Shaping a minibinder against a bacterial response regulator

Our target was a response regulator transcription factor from Pseudomonadota, or possibly just one domain of it.

The target sequence: MCDPSLSPCLIGIVDDERAVRRGLSNLLKSAGYRTECFASGEALLESGPREGIAILILDIKLGGLDGFEVQRRLADSGTCMPVIFVSSYGDEAVRKRAMDAGAFAFRSKPIDVDALLDDIETILEARRSAG

The starting binder, 80 residues long: MSRRDARAALLLRIAEDFADIIEEGEDDPEALEELAEEFTEFAKKIVDDFDRSGLSSHEVSRSVFVFFQNVPAELDERRQ

Backbone model:
């Protein structure tokens, strides 16, 4: 449960591009979040899903398991956090697949910072209101 | 913190991010030289923006993220 009075929310980042991983991590930390970064889907899955991860930002095109497969494996293991997919392609078919799979949002690279931060706030506000 | 101290901290943070990216990236000397030139121009712009109106930590992180998101595509085009 992400409660600002207790600790900053932890956001997971899975992207095989170092610049995106580091840049996004620093951006989110500057906005008041904690981050955990993974260079591959396998790295995330091998570390075991962190129960504290409130939101997962997940690149679709990864060198190994793609982002859809990663999401599916997390769900199969009982890990259910909101996913924001990111992709180098603005292909409508990929976007539809992401949304049909239950993603909170789909964002094209280069990532629109304002849109991403709005997605995160919307997820967190929805969680607080569900109580 | 004085404005000069905040400016120095800004530059150190940007330099650390750049160093981390080039230290672990693919090592093509010509591509690294071009990246260094683009980074130098970017850093001058950030310093100018800070001197003109100040920048928060968030504004800096935002600008750095945008800069580095575009760098791999530019390098790929030049290696054509």
């Amino acid at each position: 449960m992400c409660d600002p009075s207790l600790s900053p929310c932890l956001i997971g980042i899975v992207d095989d591009e170092r610049a995106v991983r580091r840049g996004l991590s620093n951006l989110l930390k500057s906005a008041g979040y904690r981050t955990e970064c993974f260079a591959s889907g396998e790295a995330l899955l091998e570390s075991g899903p962190r129960e504290g991860i409130a939101i997962l930002i997940l690149d679709i095109k990864l060198g190994g398991l793609d982002g859809f497969e990663v999401q599916r494996r997390l769900a199969d293991s009982g890990t259910c956090m909101p996913v924001i997919f990111v992709s180098s392609y603005g292909d409508e078919a990929v976007r539809k697949r992401a949304m049909d799979a239950g993603a909170f949002a789909f964002r094209s690279k280069p990532i629109d910072v304002d849109a991403l931060l709005d997605d995160i706030e919307t997820i967190l506000e929805a969680r607080r209101s569900a109580g | 913190m004085s404005r000069r101290d905040a400016r120095a901290a800004l530059l150190l943070r940007i330099a650390e991010d750049f160093a981390d990216i080039i230290e672990e990236g693919e090592d093509d000397p010509e591509a690294l030289e071009e990246l260094a030139e683009e980074f130098t121009e970017f850093a001058k712009k950030i310093v100018d923006d800070f001197d003109r109106s100040g920048l928060s930590s968030h504004e800096v992180s935002r600008s750095v993220f945008v800069f580095f998101q575009n760098v791999p595509a530019e390098l790929d085009e030049r290696r054509q």

The site on the target had a hydrophobic patch, including L24, L27, I111 and V113, bordered by charged residues such as E17, R18, R22 and D114. The structures and binding effects that follow were all computed, and however believable they seem, none was measured.

At the start, the binder's third helix laid F65 against target G23, L24, L27, I111 and V113. Binder Q69 rested on target P110 and I111 and hydrogen-bonded to the I111 backbone, binder R62 touched V113 and paired with D114, and binder H58 hydrogen-bonded to S30. From the first helix, D20 formed a salt bridge with target R22, and E24 leaned on target R18. Each variant was built on the best design so far, the incumbent, and compared with it. All mutations were in the binder.

We begin with D20E, E24P and R62L, which reduced predicted binding. No reliable binding mode emerged. Proline may have disrupted the first helix, and leucine could not replace the salt bridge to target D114, but the three effects could not be separated.

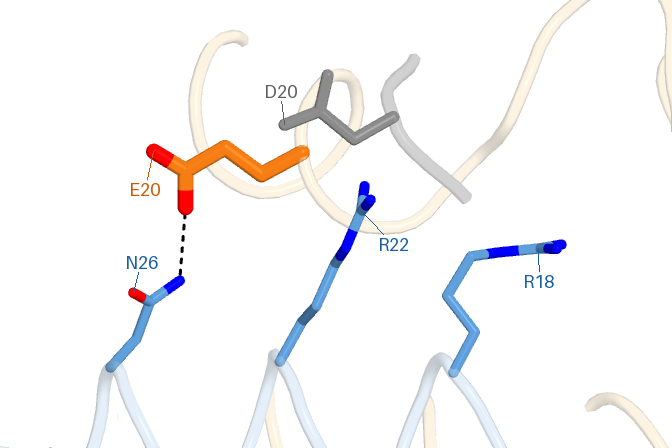
D20E near target R18, R22 and N26, with the old side chain gray, the new one orange and target residues blue. These views use one predicted model apiece and draw its polar contacts as dashes; the text goes by what most predictions agree on, which may be fewer bonds.

D17K, F65M and F68L together were predicted to destabilize the complex severely. The binder could not be placed with confidence. D17 and F68 had only grazed the target, so suspicion fell on exchanging the F65 ring for flexible methionine, although lysine also brought positive charge toward an arginine-rich edge.

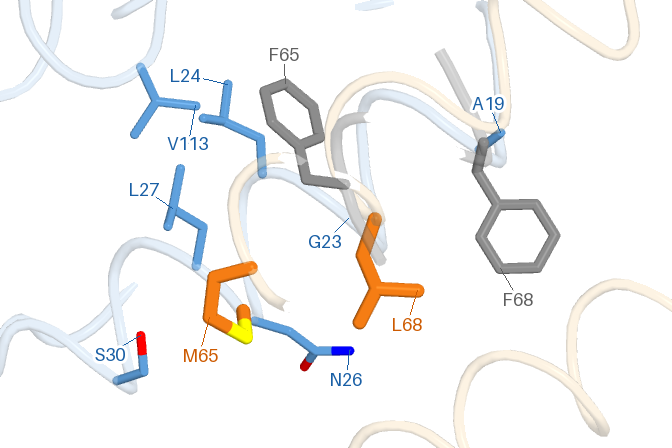
F65M and F68L laid onto the earlier design's pose, near target A19, G23, L24, L27 and V113.

With E24K and F65A, predicted binding was sharply reduced. The arrangement was again uncertain. Alanine would leave much of the hydrophobic patch uncovered, and lysine could repel target R18, so either might have been responsible.

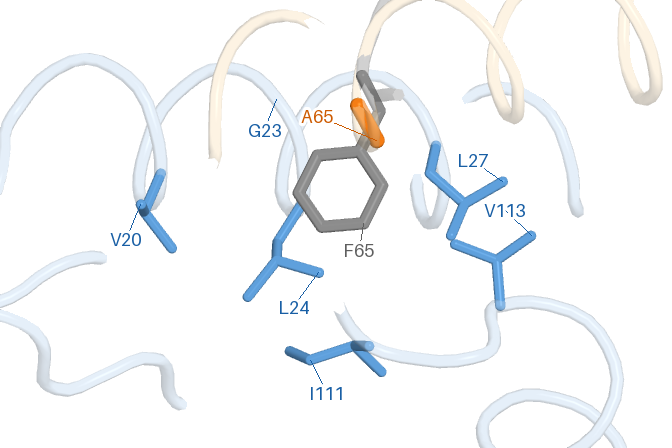
F65A beside target V20, G23, L24, L27, I111 and V113.

The combination D17H, D20S and S61Q was predicted to destabilize the complex. It gave no dependable geometry. Serine removed the charge that had paired with target R22, while glutamine may have crowded target N26, L27 and S30.

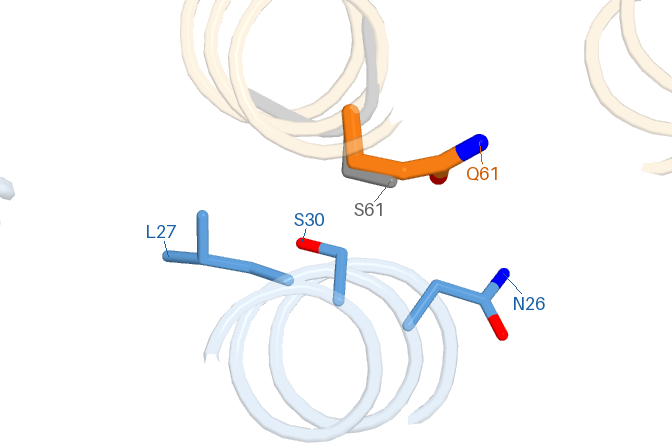
S61Q facing target N26, L27 and S30.

Next came R62Q and Q69E, and predicted binding was greatly reduced. With no trustworthy model, we could only reason from the old contacts. Glutamine gave up the charge pairing with target D114, and glutamate lacked the amide hydrogens that Q69 could offer the I111 backbone.

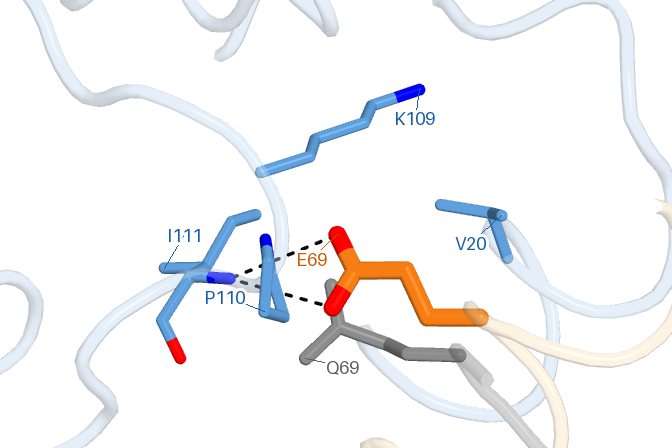
Q69E near target V20, K109, P110 and I111.

A9Y, S57E and F68I were predicted to stabilize the complex. Where F68 had merely brushed target A19, isoleucine nestled against A19 and V20, suggesting that a compact, branched side chain fitted those small residues. Binder D20 also gained contact with target A19, and binder E24 with target E17. Y9 had no lasting contact and E57 only skimmed target S30, yet neither could be ruled out as a contributor. All three passed into the new incumbent.

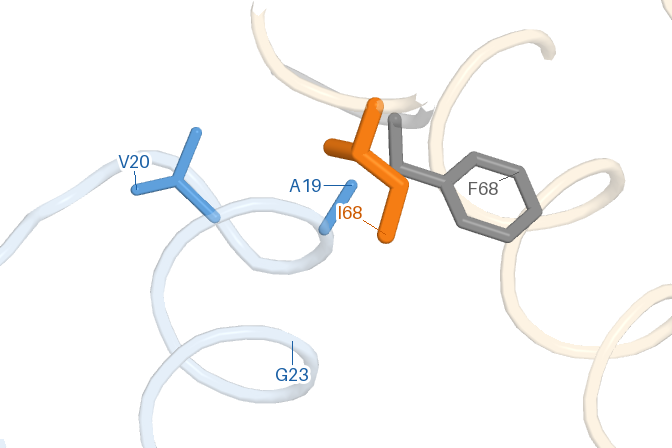
F68I beside target A19, V20 and G23.

S61A left predicted binding essentially unchanged. Alanine, like serine, lightly touched target N26, L27 and S30, so the hydroxyl seemed dispensable. The incumbent kept serine.

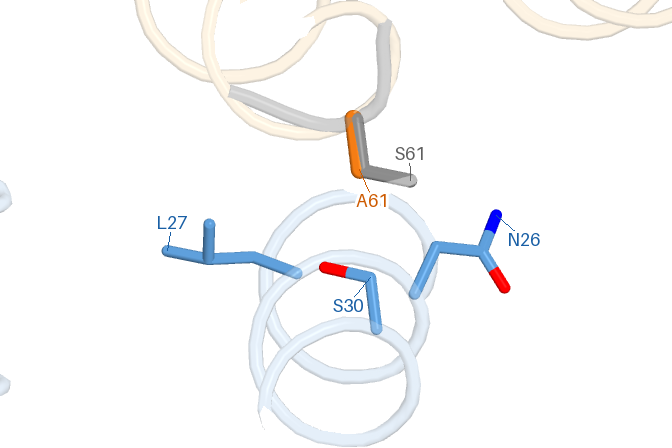
S61A next to target N26, L27 and S30.

Predicted binding was improved by E77R and R79A. Neither position held a steady contact before or after, although binder D17 gained a salt bridge with target R22. Any link was indirect, and the contacts did not reveal it. Both mutations were carried forward.

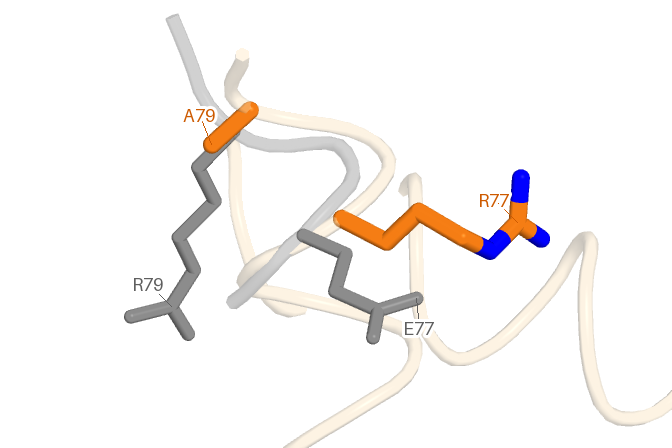
E77R and R79A, with no target residue close enough to draw.

V66R with Q69L was predicted to destabilize the complex markedly. No convincing placement was found. Leucine could not make the side-chain hydrogen bond to the target I111 backbone, and arginine added bulk and charge where valine had just reached target V113.

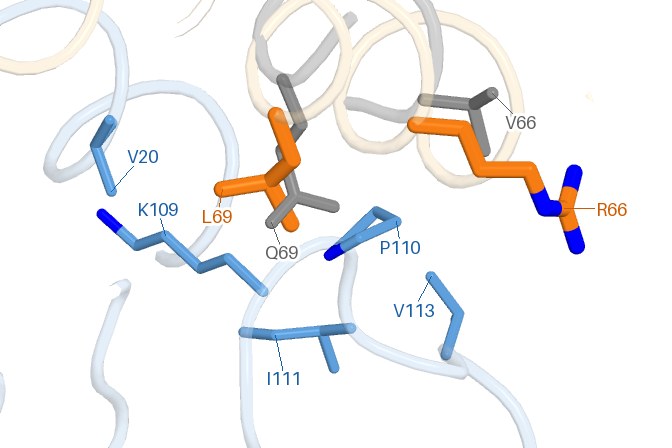
Q69L and V66R near target V20, K109, P110, I111 and V113.

P72S alone greatly improved predicted binding. Proline had made no lasting contact, whereas serine hydrogen-bonded to target E17. Removing proline may also have relaxed the third helix by restoring a backbone hydrogen-bond donor. The first helix's contacts shifted too: binder E16 settled against target R22, and binder D17 and I21 met target A19 as binder D20 left it. This variant became the incumbent.

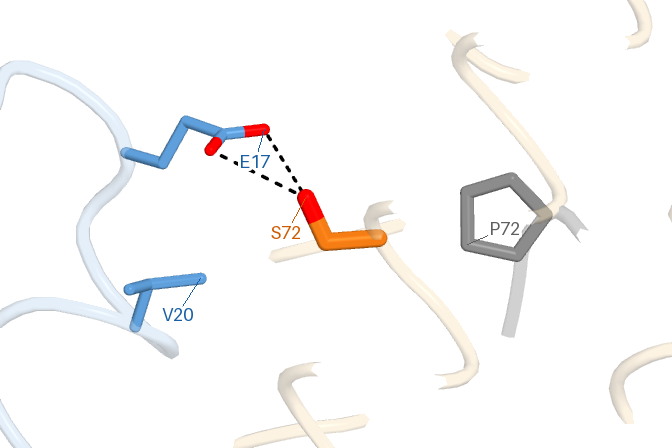
P72S near target E17 and V20, with the old binder laid onto the new pose.

For I46Q, predicted binding was strongly reduced. Neither residue at this second-helix position engaged the target, yet binder D17 lost contact with target A19, which D20 regained, and binder S61 slipped off target N26. Perhaps isoleucine supported the binder's own fold in a way that polar glutamine could not.

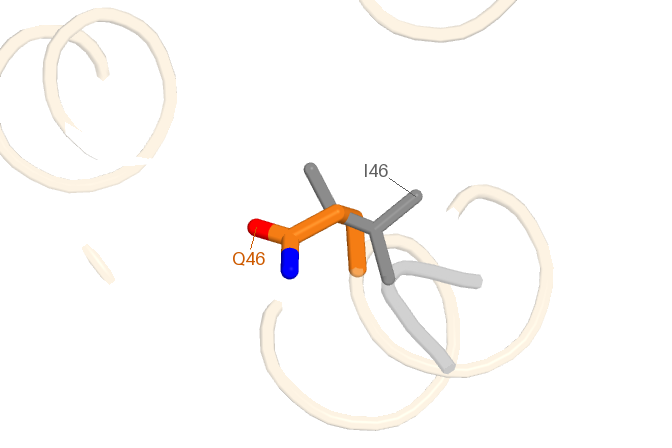
I46Q, with no target residue near enough to show.

After D48A, predicted binding was much the same. This position also lay on the second helix, away from the target, and no contacts changed. Aspartate stayed.

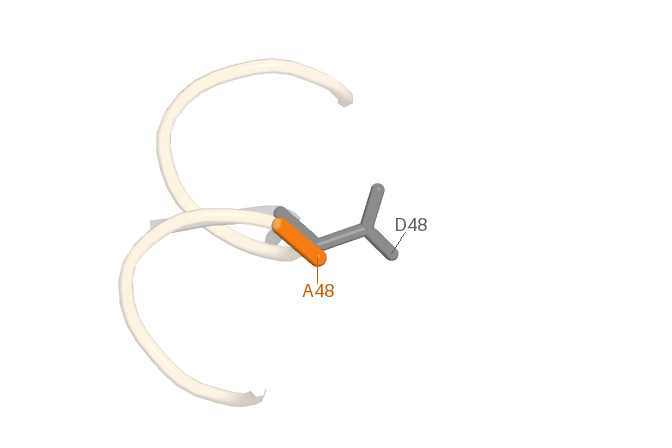
D48A, with no target residue within drawing range.

R13E, R62A and D76E reduced predicted binding. E13 gained a hydrogen bond to target N26, and E76 made one to target S88, where D76 had sat near the like charge of target E17. But A62 lost the salt bridge to target D114 and only grazed L27 and V113, while binder E16 and S61 lost packing on target R22 and N26. The losses apparently outweighed the new bonds.

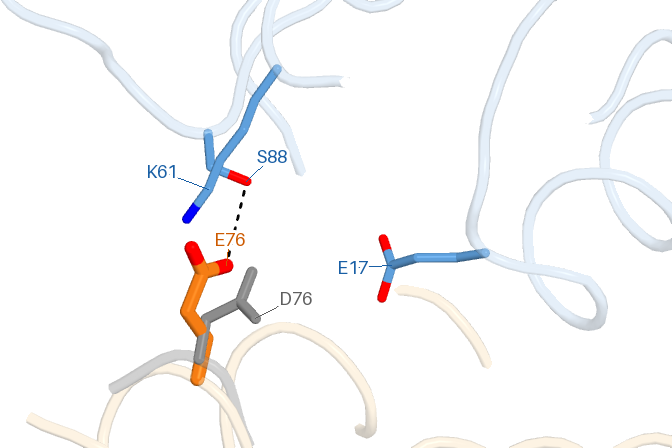
D76E near target E17, K61 and S88.

The pair E16D and L35I was predicted to destabilize the complex. The shorter aspartate kept the salt bridge to target R22 but no longer lay against it. Binder D17 lost its own bridge to R22, and both D17 and I21 left target A19, despite new contacts there from binder D20 and E24. Glutamate's reach may have mattered, though L35I, away from the target, could have altered the fold.

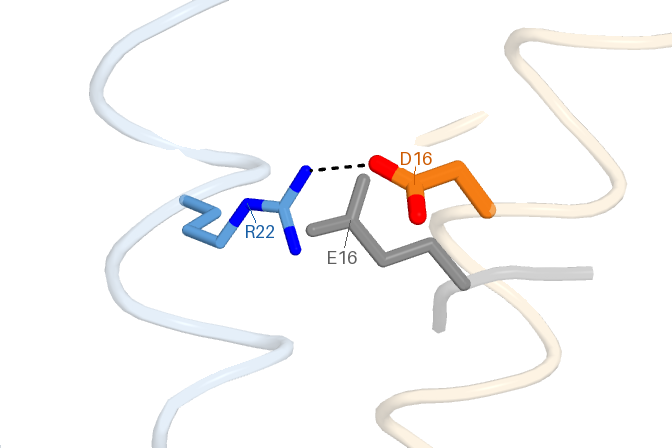
E16D beside target R22.

With K45E and H58Y, predicted binding was effectively unchanged. Tyrosine traded histidine's hydrogen bond to target S30 for packing against L27, S30, A31 and L117, plausibly an even exchange. Position 45 stayed clear of the target, and neither mutation was kept.

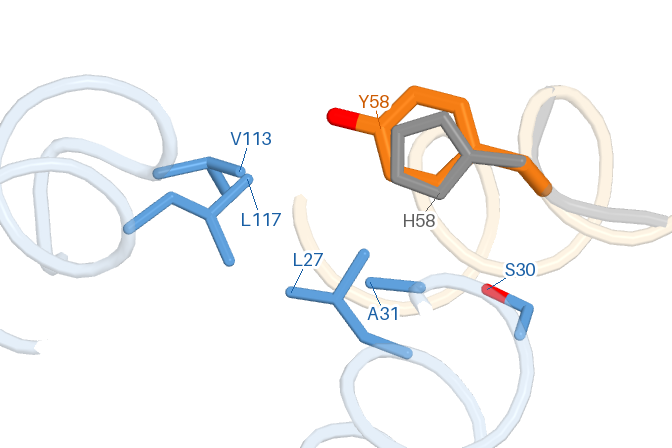
H58Y among target L27, S30, A31, V113 and L117.

E24W was predicted to destabilize the complex substantially. Glutamate had rested on target E17 and R18 and hydrogen-bonded to the R18 backbone. Tryptophan lay on target E17, A19 and V20 instead, without that bond. Binder E16, D17 and D20 also lost packing on target R22, A19 and R18, respectively, though D20 gained A19. The bulky ring seemed to disturb a whole polar network.

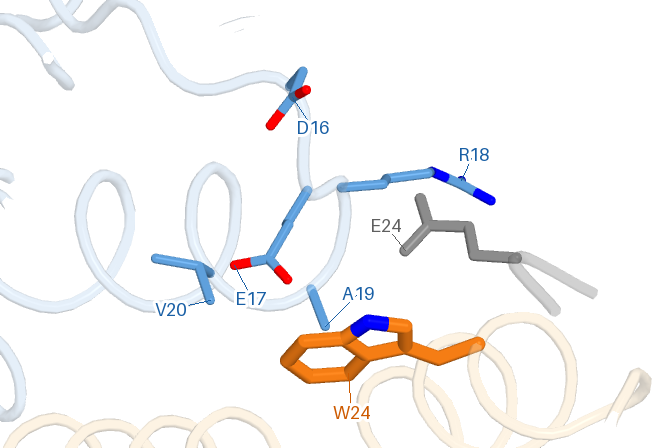
E24W near target D16, E17, R18, A19 and V20.

The best design overall was therefore the one reached with P72S, which also carried A9Y, S57E, F68I, E77R and R79A. Its predicted binding was greatly improved over the start, and its interface was modelled with confidence.

Its sequence: MSRRDARAYLLLRIAEDFADIIEEGEDDPEALEELAEEFTEFAKKIVDDFDRSGLSEHEVSRSVFVFIQNVSAELDRRAQ

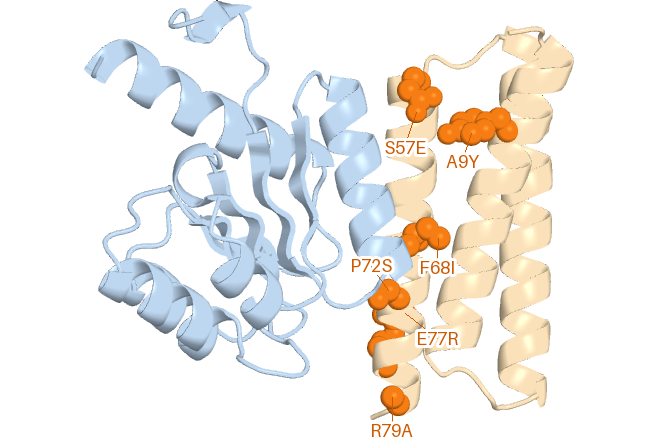
The final complex, with the target pale blue, the binder pale orange and side chains that differ from the start as orange spheres.

So what did this target want from a binder? On the third helix, the predictions favored an aromatic F65 on the hydrophobic patch, an amide at Q69 for the target I111 backbone, a positive R62 for target D114, and a branched I68 against target A19 and V20, though these were only changed alongside other mutations. The clearest single gain came from a small hydrogen-bonding serine at 72, facing target E17. Position 61 accepted serine or alanine, and 58 appeared to accept histidine or tyrosine.

On the first helix, the predictions favored acidic residues at 16, 17, 20, 23 and 24 along target R18 and R22, with I21 against target A19. They argued against tryptophan at 24, proline at 72 and glutamine in place of I46, and, less certainly, against shrinking F65 or removing the charges that met the target's charged rim.